Side-chain substitutions in a nanobody designed against uroporphyrinogen-III synthase

The target was uroporphyrinogen-III synthase from Methanosphaera: MTDFNNKKVVITRPIQRSEVLADLIKQNNGIPVIIPTLELKVVESDELRYITENIDEFDWIIFTSPSGVESFFNLYGEHEIPSKIAVIGVKTEEELKKHANNATMIPEKFTAEGLLEVFAEYDMKDKKVALPRTLSARKILPETLEKFGAKVYVAEAYKSAIPDDTTDILSLADDIINSNIDIITFTSPLTFTNLLDVIRNSDEDKYNQLLDALRENVVVASIGPITGAKIREHNITPIEPSRYTVIDMINSILSSI

The starting nanobody was: QVQLVESGGGLVQAGGSLRLSCAASGRTFSNFEMGWFRQAPGKERDIVAAISSDGDITYYADSVKGRFTISRDNAKNTVYLQMNSLKPEDTAVYYCNANYNKDDDDNDEESWGQGTQVTVSS

Predicted structure:
């Protein structure tokens, strides 16, 4: 049966989003190498500050990411939240517990739809709901809660950005150029373009060597065709799955090596 | 999950054109990458075209590049596939796909339509 046979597989996702992919690589006898080219940065928005200063007026607070929990407590401090607390899943619950708070609700399915299935059984009419998250997140959760009659307060709590410390990215480029990386994965256009931008801004000759190595020396995988389109702009041919999941990306790599 | 309904398939002569439409439920359509896939009898489902959530990035399979155009109208929650210069080898069931996989959100979601038959006669 095909497996990674101890090959090094680079993950470029934010550290907070890398565990599932790392576990899949390990389960297939690969060596995950996590070098984020995006990081999730805490944001102290005016809306988040309003929520923290007025949390006792909220019936619910919903956390859909560990980053939302972290950002909330950076402003709120290490106090008990008086509101009922929903978390999307176990990773977010673990982060909440670090701040000595416990979830009132966690859904069976760790998705926005799973949260909504539970809230559909509640009387949400005129309930005030705080929702710290990234602004790029799906709107199904706030929109459906509003259809249930809730008053939803969305606050930017984090966003994705280029990492402040690029040391590991610079070392990754050297490793790719020197054929010390077998496989690199990209799960969004920014995970790829940030790698290139960091290297180009540092050393133009190394940037050209990196492109040559990505074309010839390393297996490049993308999660789907939009990320793949960005990669192809540089004459690099990525492996792409027929379905845009990390599981299917891994399976497509395994089928190709 | 977002619900997807394809339309616009049918029988067309080689060299002809068809426009496929895929209507999506809900206001969350604008968050999704959208795609068209096709499956010919006895073959695996292959990607045809894809478009980013804001429409800025498109992808086309080599076999359709220059002949097919993907577009989206976020106000109508609809993605389109304009298929020109159709060939018999374009005969397949065409599926609309919506995909949400963001680096800053733990929620992945994928949805498929039921498919619409396109038949290109010689």
């Amino acid at each position: 049966m095909t497996d990674f046979n101890n090959k090094k597989v680079v993950i470029t996702r934010p550290i907070q989003r890398s565990e599932v992919l790392a576990d899949l690589i390990k389960q297939n006898n690969g060596i995950p190498v996590i070098i984020p080219t995006l990081e999730l940065k805490v944001v102290e928005s005016d809306e988040l500050r309003y929520i923290t200063e007025n949390i006792d007026e909220f019936d619910w607070i919903i956390f859909t990411s560990p980053s939302g929990v972290e950002s909330f407590f950076n402003l709120y401090g290490e106090h008990e939240i008086p509101s009922k607390i929903a978390v999307i899943g176990v990773k977010t619950e673990e982060e909440l517990k670090k701040h000595a708070n416990n979830a009132t609700m966690i859904p069976e399915k760790f998705t926005a739809e799973g949260l909504l299935e539970v809230f559909a059984e509640y009387d949400m009419k005129d309930k005030k709901v705080a929702l710290p998250r990234t602004l790029s997140a799906r709107k199904i959760l706030p929109e459906t809660l509003e259809k249930f009659g809730a008053k939803v307060y969305v606050a930017e709590a984090y966003k994705s950005a280029i990492p402040d410390d690029t040391t590991d990215i610079l070392s990754l480029a050297d490793d790719i150029i020197n054929s010390n990386i077998d496989i690199i994965t990209f799960t969004s256009p920014l995970t790829f373009t940030n790698l290139l931008d960091v290297i180009r801004n540092s050393d133009e000759d190394k940037y050209n060597q990196l492109l040559d190595a990505l074309r010839e020396n390393v297996v490049v995988a993308s999660i789907g065709p939009i990320t793949g389109a960005k990669i192809r702009e540089h004459n690099i041919t990525p492996i792409e799955p027929s379905r845009y999941t990390v599981i299917d990306m891994i399976n497509s790599i395994l089928s190709s090596i | 999950q977002v619900q997807l309904v394809e339309s616009g398939g049918g029988l067309v002569q080689a060299g002809g054109s068809l426009r496929l439409s895929c209507a999506a439920s809900g206001r969350t359509f604008s968050n999704f990458e959208m795609g068209w896939f096709r499956q010919a009898p006895g073959k695996e489902r292959d990607i045809v075209a894809a478009i980013s959530s804001d429409g800025d990035i498109t992808y086309y399979a080599d076999s359709v590049k220059g002949r097919f155009t993907i577009s989206r109208d976020n106000a109508k929650n609809t993605v389109y596939l304009q298929m020109n210069s159709l060939k018999p080898e374009d005969t397949a069931v065409y599926y609309c796909n919506a995909n949400y996989n963001k680096d800053d959100d733990d929620n992945d979601e994928e949805s498929w339509g039921q498919g619409t038959q396109v038949t290109v006669s010689s």

The site ran from the target's Arg138 and Lys139, past Arg13, Arg17 and Arg133, to Pro225, Ile226 and Tyr244. The binder met it with three loops, CDR1 to CDR3, and part of its framework. Numbering is sequential along each chain, and every substitution was in the binder. All structures and binding effects described here were computed, not measured.

1. The first candidate changed Glu33 to Tyr in CDR1, and Asn101 to Tyr and Asp106 to Asn in CDR3. The original residues had, respectively, packed against target Ile226, hydrogen-bonded to Arg13 and formed a salt bridge with Arg17. The set was predicted to be strongly deleterious. No reliable pose emerged, leaving the responsible substitution unknown.

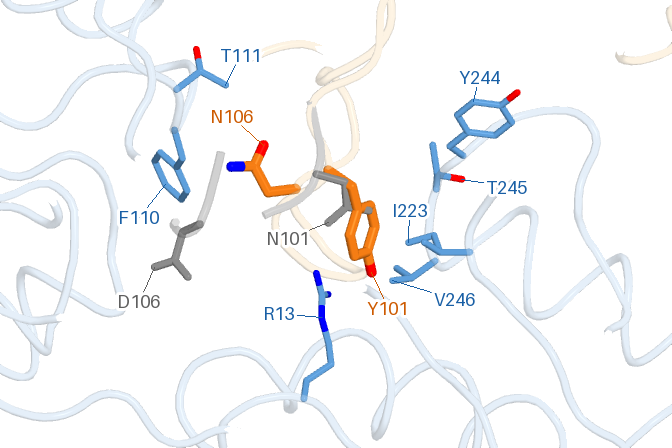
Asn101 to Tyr and Asp106 to Asn, overlaid on the earlier pose near target Arg13 and Tyr244, with old side chains gray, new ones orange and target residues blue. These views use one predicted model apiece and draw its polar contacts as dashes; the text goes by what most predictions agree on, which may be fewer bonds.

2. Asn31 to Asp altered a CDR1 residue that touched target Arg138 and hydrogen-bonded to the Ala137 backbone. Computed binding went up, making this the best design so far. Asp31 formed a salt bridge with target Lys139 and a hydrogen bond to its backbone. The added charge pair probably outweighed contacts lost elsewhere.

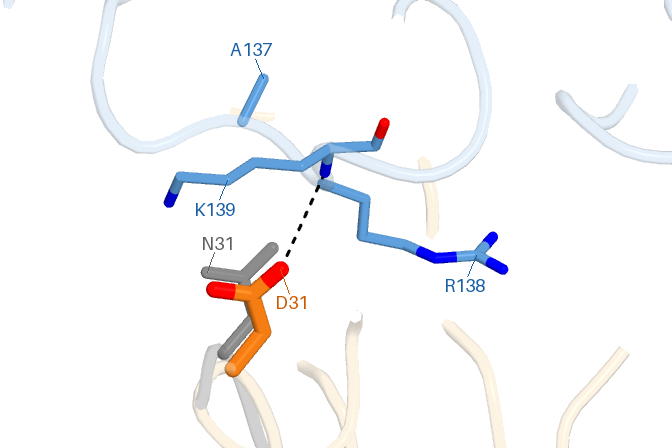
Asn31 to Asp beside target Ala137, Arg138 and Lys139.

3. Phe32 to Pro replaced a CDR1 ring that now only grazed target Arg138. The modelled interface deteriorated, and Phe was retained. Proline made no lasting contact, and CDR3 lost two interactions with target Arg17 while gaining others. Its rigid backbone may have distorted CDR1.

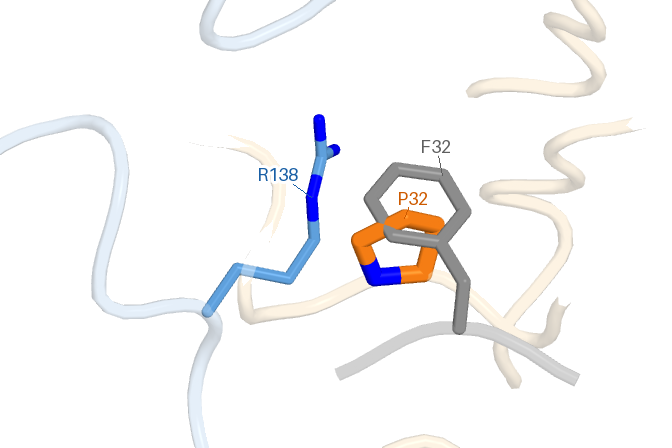
Phe32 to Pro beside target Arg138.

4. The next candidate combined Phe32 to Tyr, Glu33 to Asp and, in CDR3, Glu109 to Tyr. Phe32 had brushed target Arg138, Glu33 had rested on Ile226, and Glu109 had paired with Arg138 while lying close to the like-charged Glu113. A large predicted gain followed, and all three were carried forward. Both tyrosines packed against Arg138, while Asp33 stayed on Ile226. Rings suit arginine's flat guanidinium group, and relief of repulsion from Glu113 may also have helped, but the contributions could not be separated.

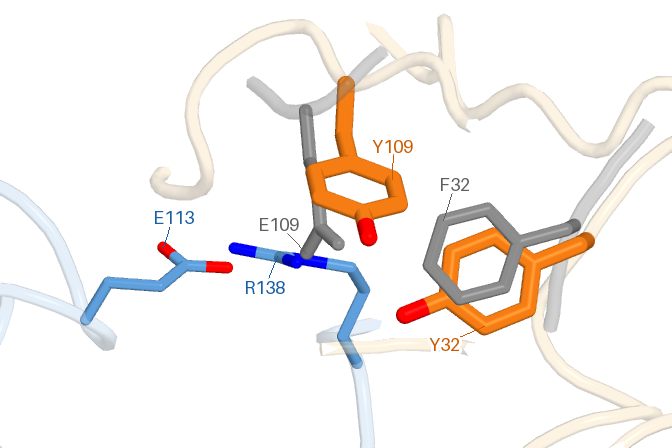
Glu109 to Tyr and Phe32 to Tyr with target Glu113 and Arg138.

5. Asp31 to Lys reversed the charge of the residue paired with target Lys139. This was predicted to destabilize the complex greatly, so Asp stayed. The lysine lost the salt bridge and backbone hydrogen bond, making only marginal contact with target residues 135 to 137. With Asn, Asp and Lys all examined, negative charge appeared best suited to this basic patch.

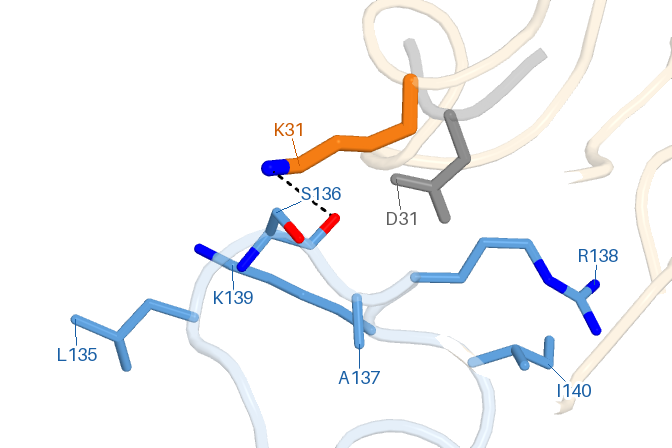
Asp31 to Lys near target residues Leu135 to Ile140.

6. Asn97 to Asp and Asn99 to Phe were introduced together in CDR3, where Asn99 lay against target Tyr244 and Asn97 scarcely reached it. The modelled interface improved greatly, giving a new best design so far. Asp97 remained peripheral, whereas Phe99 spanned target Pro225, Ile226 and Tyr244. Covering this nonpolar surface was the likelier explanation, although neither substitution was introduced alone.

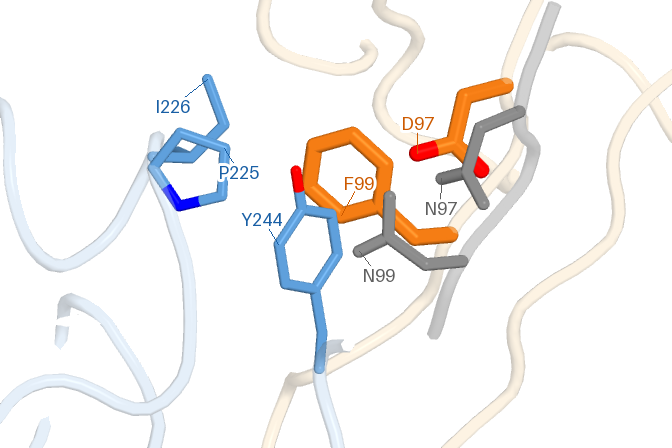
Asn99 to Phe and Asn97 to Asp near target Pro225, Ile226 and Tyr244.

7. Ser52 to Gly removed a CDR2 side chain resting on target Ile226, while Tyr109 to Trp enlarged a ring lying against Glu113 and Arg138. The pair was predicted to be neutral and was not adopted. Gly52 almost lost touch with Ile226, and Trp109 kept the Arg138 packing and hydrogen-bonded to Glu113. Either both were tolerated or their effects cancelled.

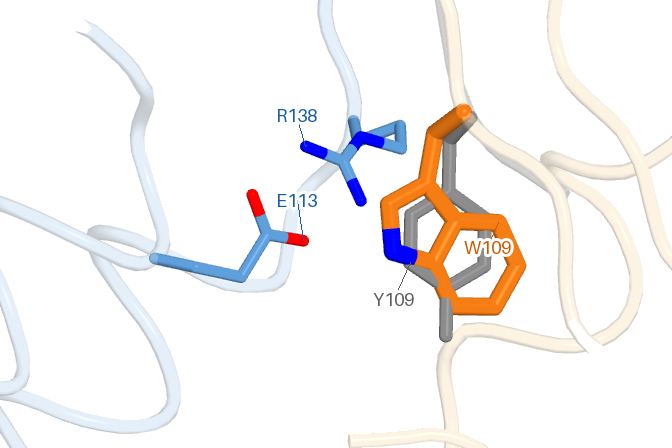
Tyr109 to Trp beside target Glu113 and Arg138.

8. Phe99 to His exchanged the ring covering target Pro225, Ile226 and Tyr244. Computed binding went down, and Phe was kept. Like the original asparagine, histidine packed only against Tyr244, suggesting that a smaller, more polar ring could not cover the whole patch.

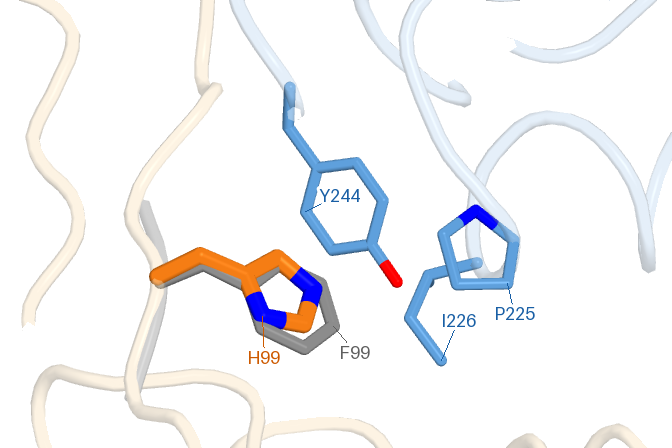
Phe99 to His with target Pro225, Ile226 and Tyr244.

9. Asp106 to Tyr replaced a residue that by now formed salt bridges with target Arg133 and Arg138, along with backbone-mediated hydrogen bonds to Arg17 and Arg138. The result was a predicted loss, and Asp remained. Tyrosine only skimmed target Arg17, Ile88 and Phe110. A bulky, uncharged ring apparently could not stand in for a carboxylate shared between two arginines.

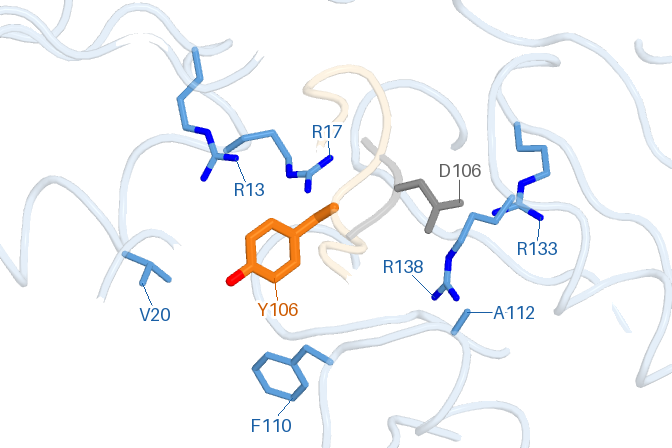
Asp106 to Tyr among target Arg17, Phe110, Arg133 and Arg138.

10. Tyr32 to Arg changed a residue that both packed against and hydrogen-bonded to target Arg138. The substitution was predicted to be strongly deleterious and was discarded. No dependable pose was obtained, but repulsion between the two arginines was a plausible cause.

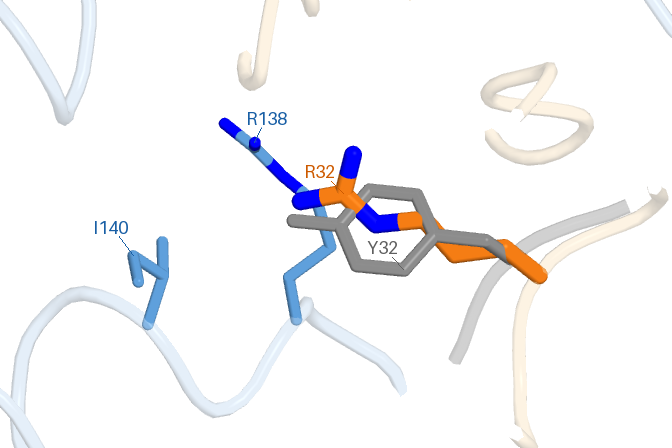
Tyr32 to Arg, overlaid on the earlier pose beside target Arg138 and Ile140.

11. Thr28 to Ser removed a methyl group from a CDR1 residue touching target Lys139 and Ile140. Computed binding was essentially unchanged, and Thr stayed. Ser28 gave up that packing, but its backbone hydrogen-bonded to target Glu143, which may have compensated.

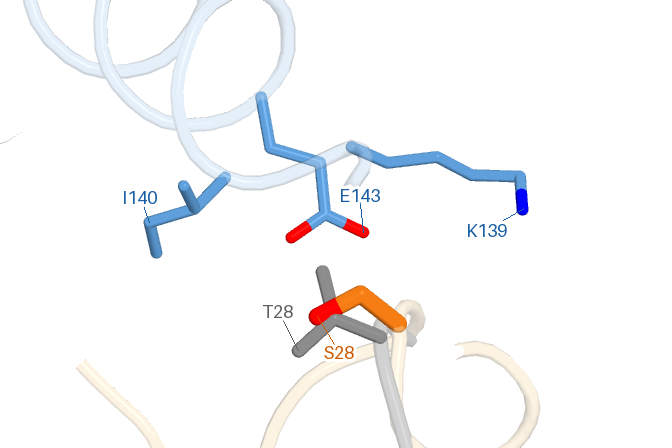
Thr28 to Ser near target Lys139, Ile140 and Glu143.

12. Asp104 to Tyr and Asp106 to Lys removed two CDR3 carboxylates. The first had touched target Thr134 and hydrogen-bonded to Ser136, and the second had bridged Arg133 and Arg138. The modelled interface deteriorated sharply, and neither was kept. The binder shifted, leaving Tyr104 against target Ile223, Tyr244 and Thr245, Lys106 without a stable partner, and several CDR1 contacts broken. Placing lysine among arginines probably contributed, although the tyrosine could also have been responsible.

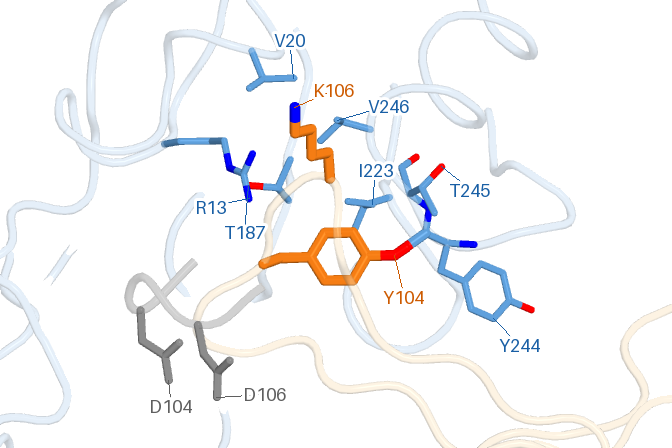
Asp104 to Tyr and Asp106 to Lys, with the earlier binder overlaid on the candidate's pose near target Arg13, Ile223 and Tyr244.

13. Ala50 to Met in CDR2 accompanied Asp104 to Tyr and Glu110 to Phe in CDR3. Ala50 had sat against target Pro225, Asp104 had hydrogen-bonded to Ser136, and Glu110 had packed against Tyr244 and hydrogen-bonded to its backbone. A large predicted loss ruled the set out. The candidate had no trustworthy pose. Three larger side chains may have crowded the interface, but none could be singled out.

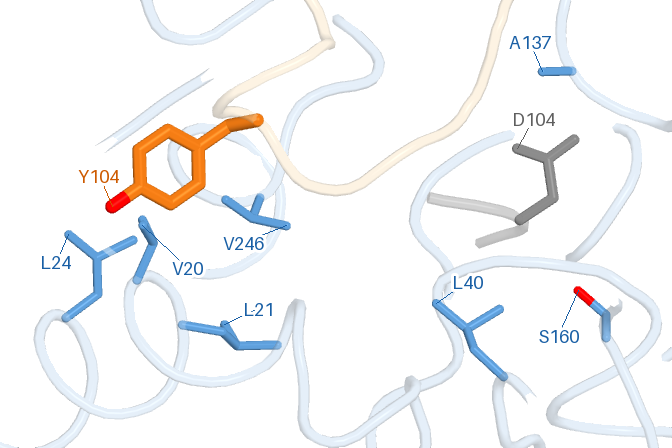
Asp104 to Tyr, overlaid on the earlier pose, with target residues including Leu40, Ala137 and Ser160.

14. Tyr100 to Asp was paired with Asp103 to Glu in CDR3. Tyr100 had packed against target Arg138 and hydrogen-bonded to the Ser136 backbone, while Asp103 had formed a salt bridge with Arg13 and hydrogen bonds to Thr187 and Ser188. The pair was predicted to destabilize the complex and was dropped. Asp100 still touched Arg138 but lost the Ser136 bond. Glu103 touched more residues and kept its salt bridge, yet lost the hydrogen bonds to Ser188. Either loss could have explained the result.

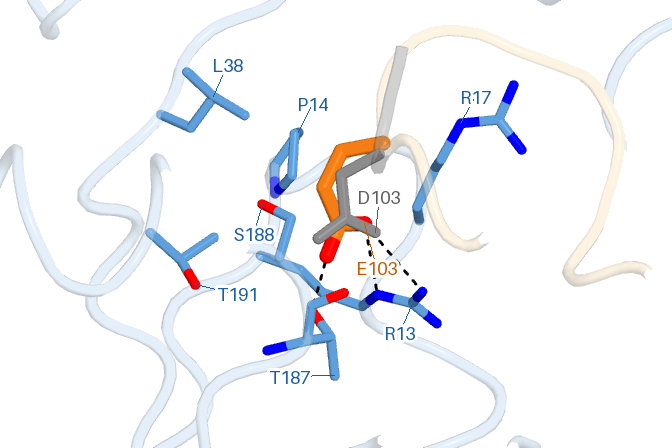
Asp103 to Glu among target Arg13, Pro14, Thr187 and Ser188.

15. Asp31 to Asn and Asp33 to Glu restored two starting residues, alongside Lys102 to Arg in CDR3. Asp31 had paired with target Lys139, Asp33 had rested on Ile226, and Lys102 had lightly touched Leu38 and Ser188. Computed binding went down steeply, and the set was rejected. No convincing pose was found. Removing the charge at position 31 may have contributed, but Asn31 and Glu33 had coexisted with a defined pose in the starting design, so the explanation was incomplete.

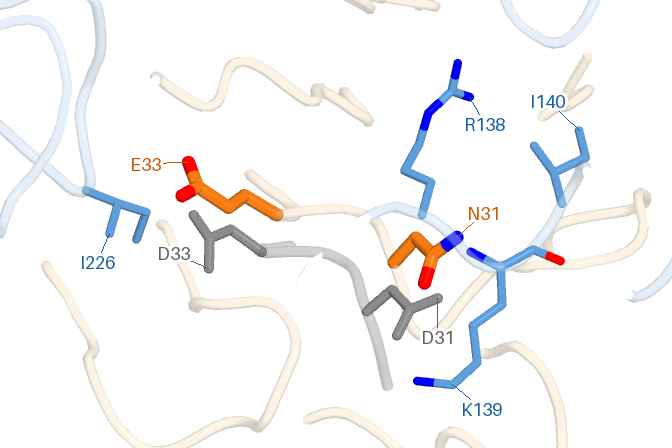
Asp31 to Asn and Asp33 to Glu with target Arg138, Lys139, Ile140 and Ile226.

16. Thr58 to Tyr in CDR2 was combined with Asp97 to Gln and Phe99 to Ile. Thr58 and Asp97 had only grazed target Ala229 and Tyr244, respectively, whereas Phe99 had covered Pro225, Ile226 and Tyr244. The combination was predicted to be strongly deleterious and was not retained. The pose shifted, Tyr58 and Gln97 stayed marginal, and Ile99 packed only against Tyr244. Hydrophobicity without phenylalanine's reach seemed insufficient, although the other substitutions may have contributed.

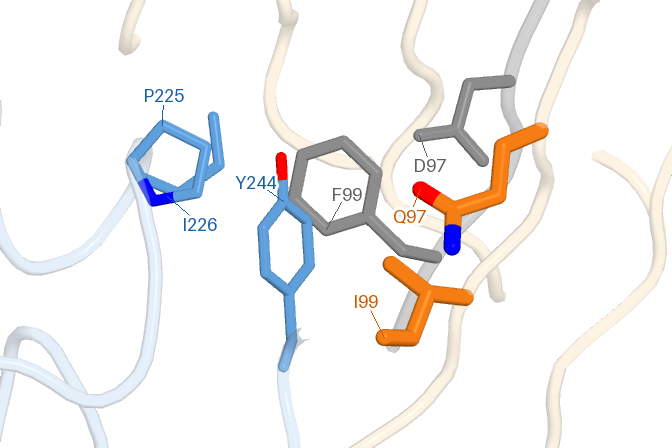
Phe99 to Ile and Asp97 to Gln near target Pro225, Ile226 and Tyr244.

The best design overall was candidate 6, which carried Asp31, Tyr32, Asp33, Asp97, Phe99 and Tyr109. It had a confidently modelled interface and a large predicted gain over the start. Its sequence was: QVQLVESGGGLVQAGGSLRLSCAASGRTFSDYDMGWFRQAPGKERDIVAAISSDGDITYYADSVKGRFTISRDNAKNTVYLQMNSLKPEDTAVYYCDAFYNKDDDDNDYESWGQGTQVTVSS

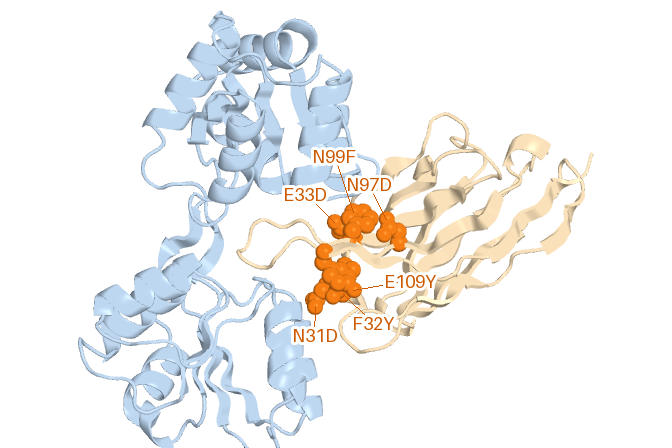
The final complex, with the target pale blue, the binder pale orange and side chains differing from the start as orange spheres.

The predictions favored a binder that met this target's basic residues with carboxylates and aromatic rings, and covered its nonpolar patch. Single substitutions gave the clearest support to Asp31 opposite target Lys139, Asp106 between Arg133 and Arg138, Tyr32 against Arg138, and Phe99 across Pro225, Ile226 and Tyr244. Combined substitutions suggested keeping the binder's Tyr100 and an aromatic residue at 109 against target Arg138, Asp103 at Arg13, Thr187 and Ser188, and Asp104 at Ser136. Positions 28, 52 and 109 appeared to allow modest variation. The predictions argued against positive charge at 31 or 32, proline at 32, loss of the carboxylate at 106, and side chains at 99 too small to span the patch.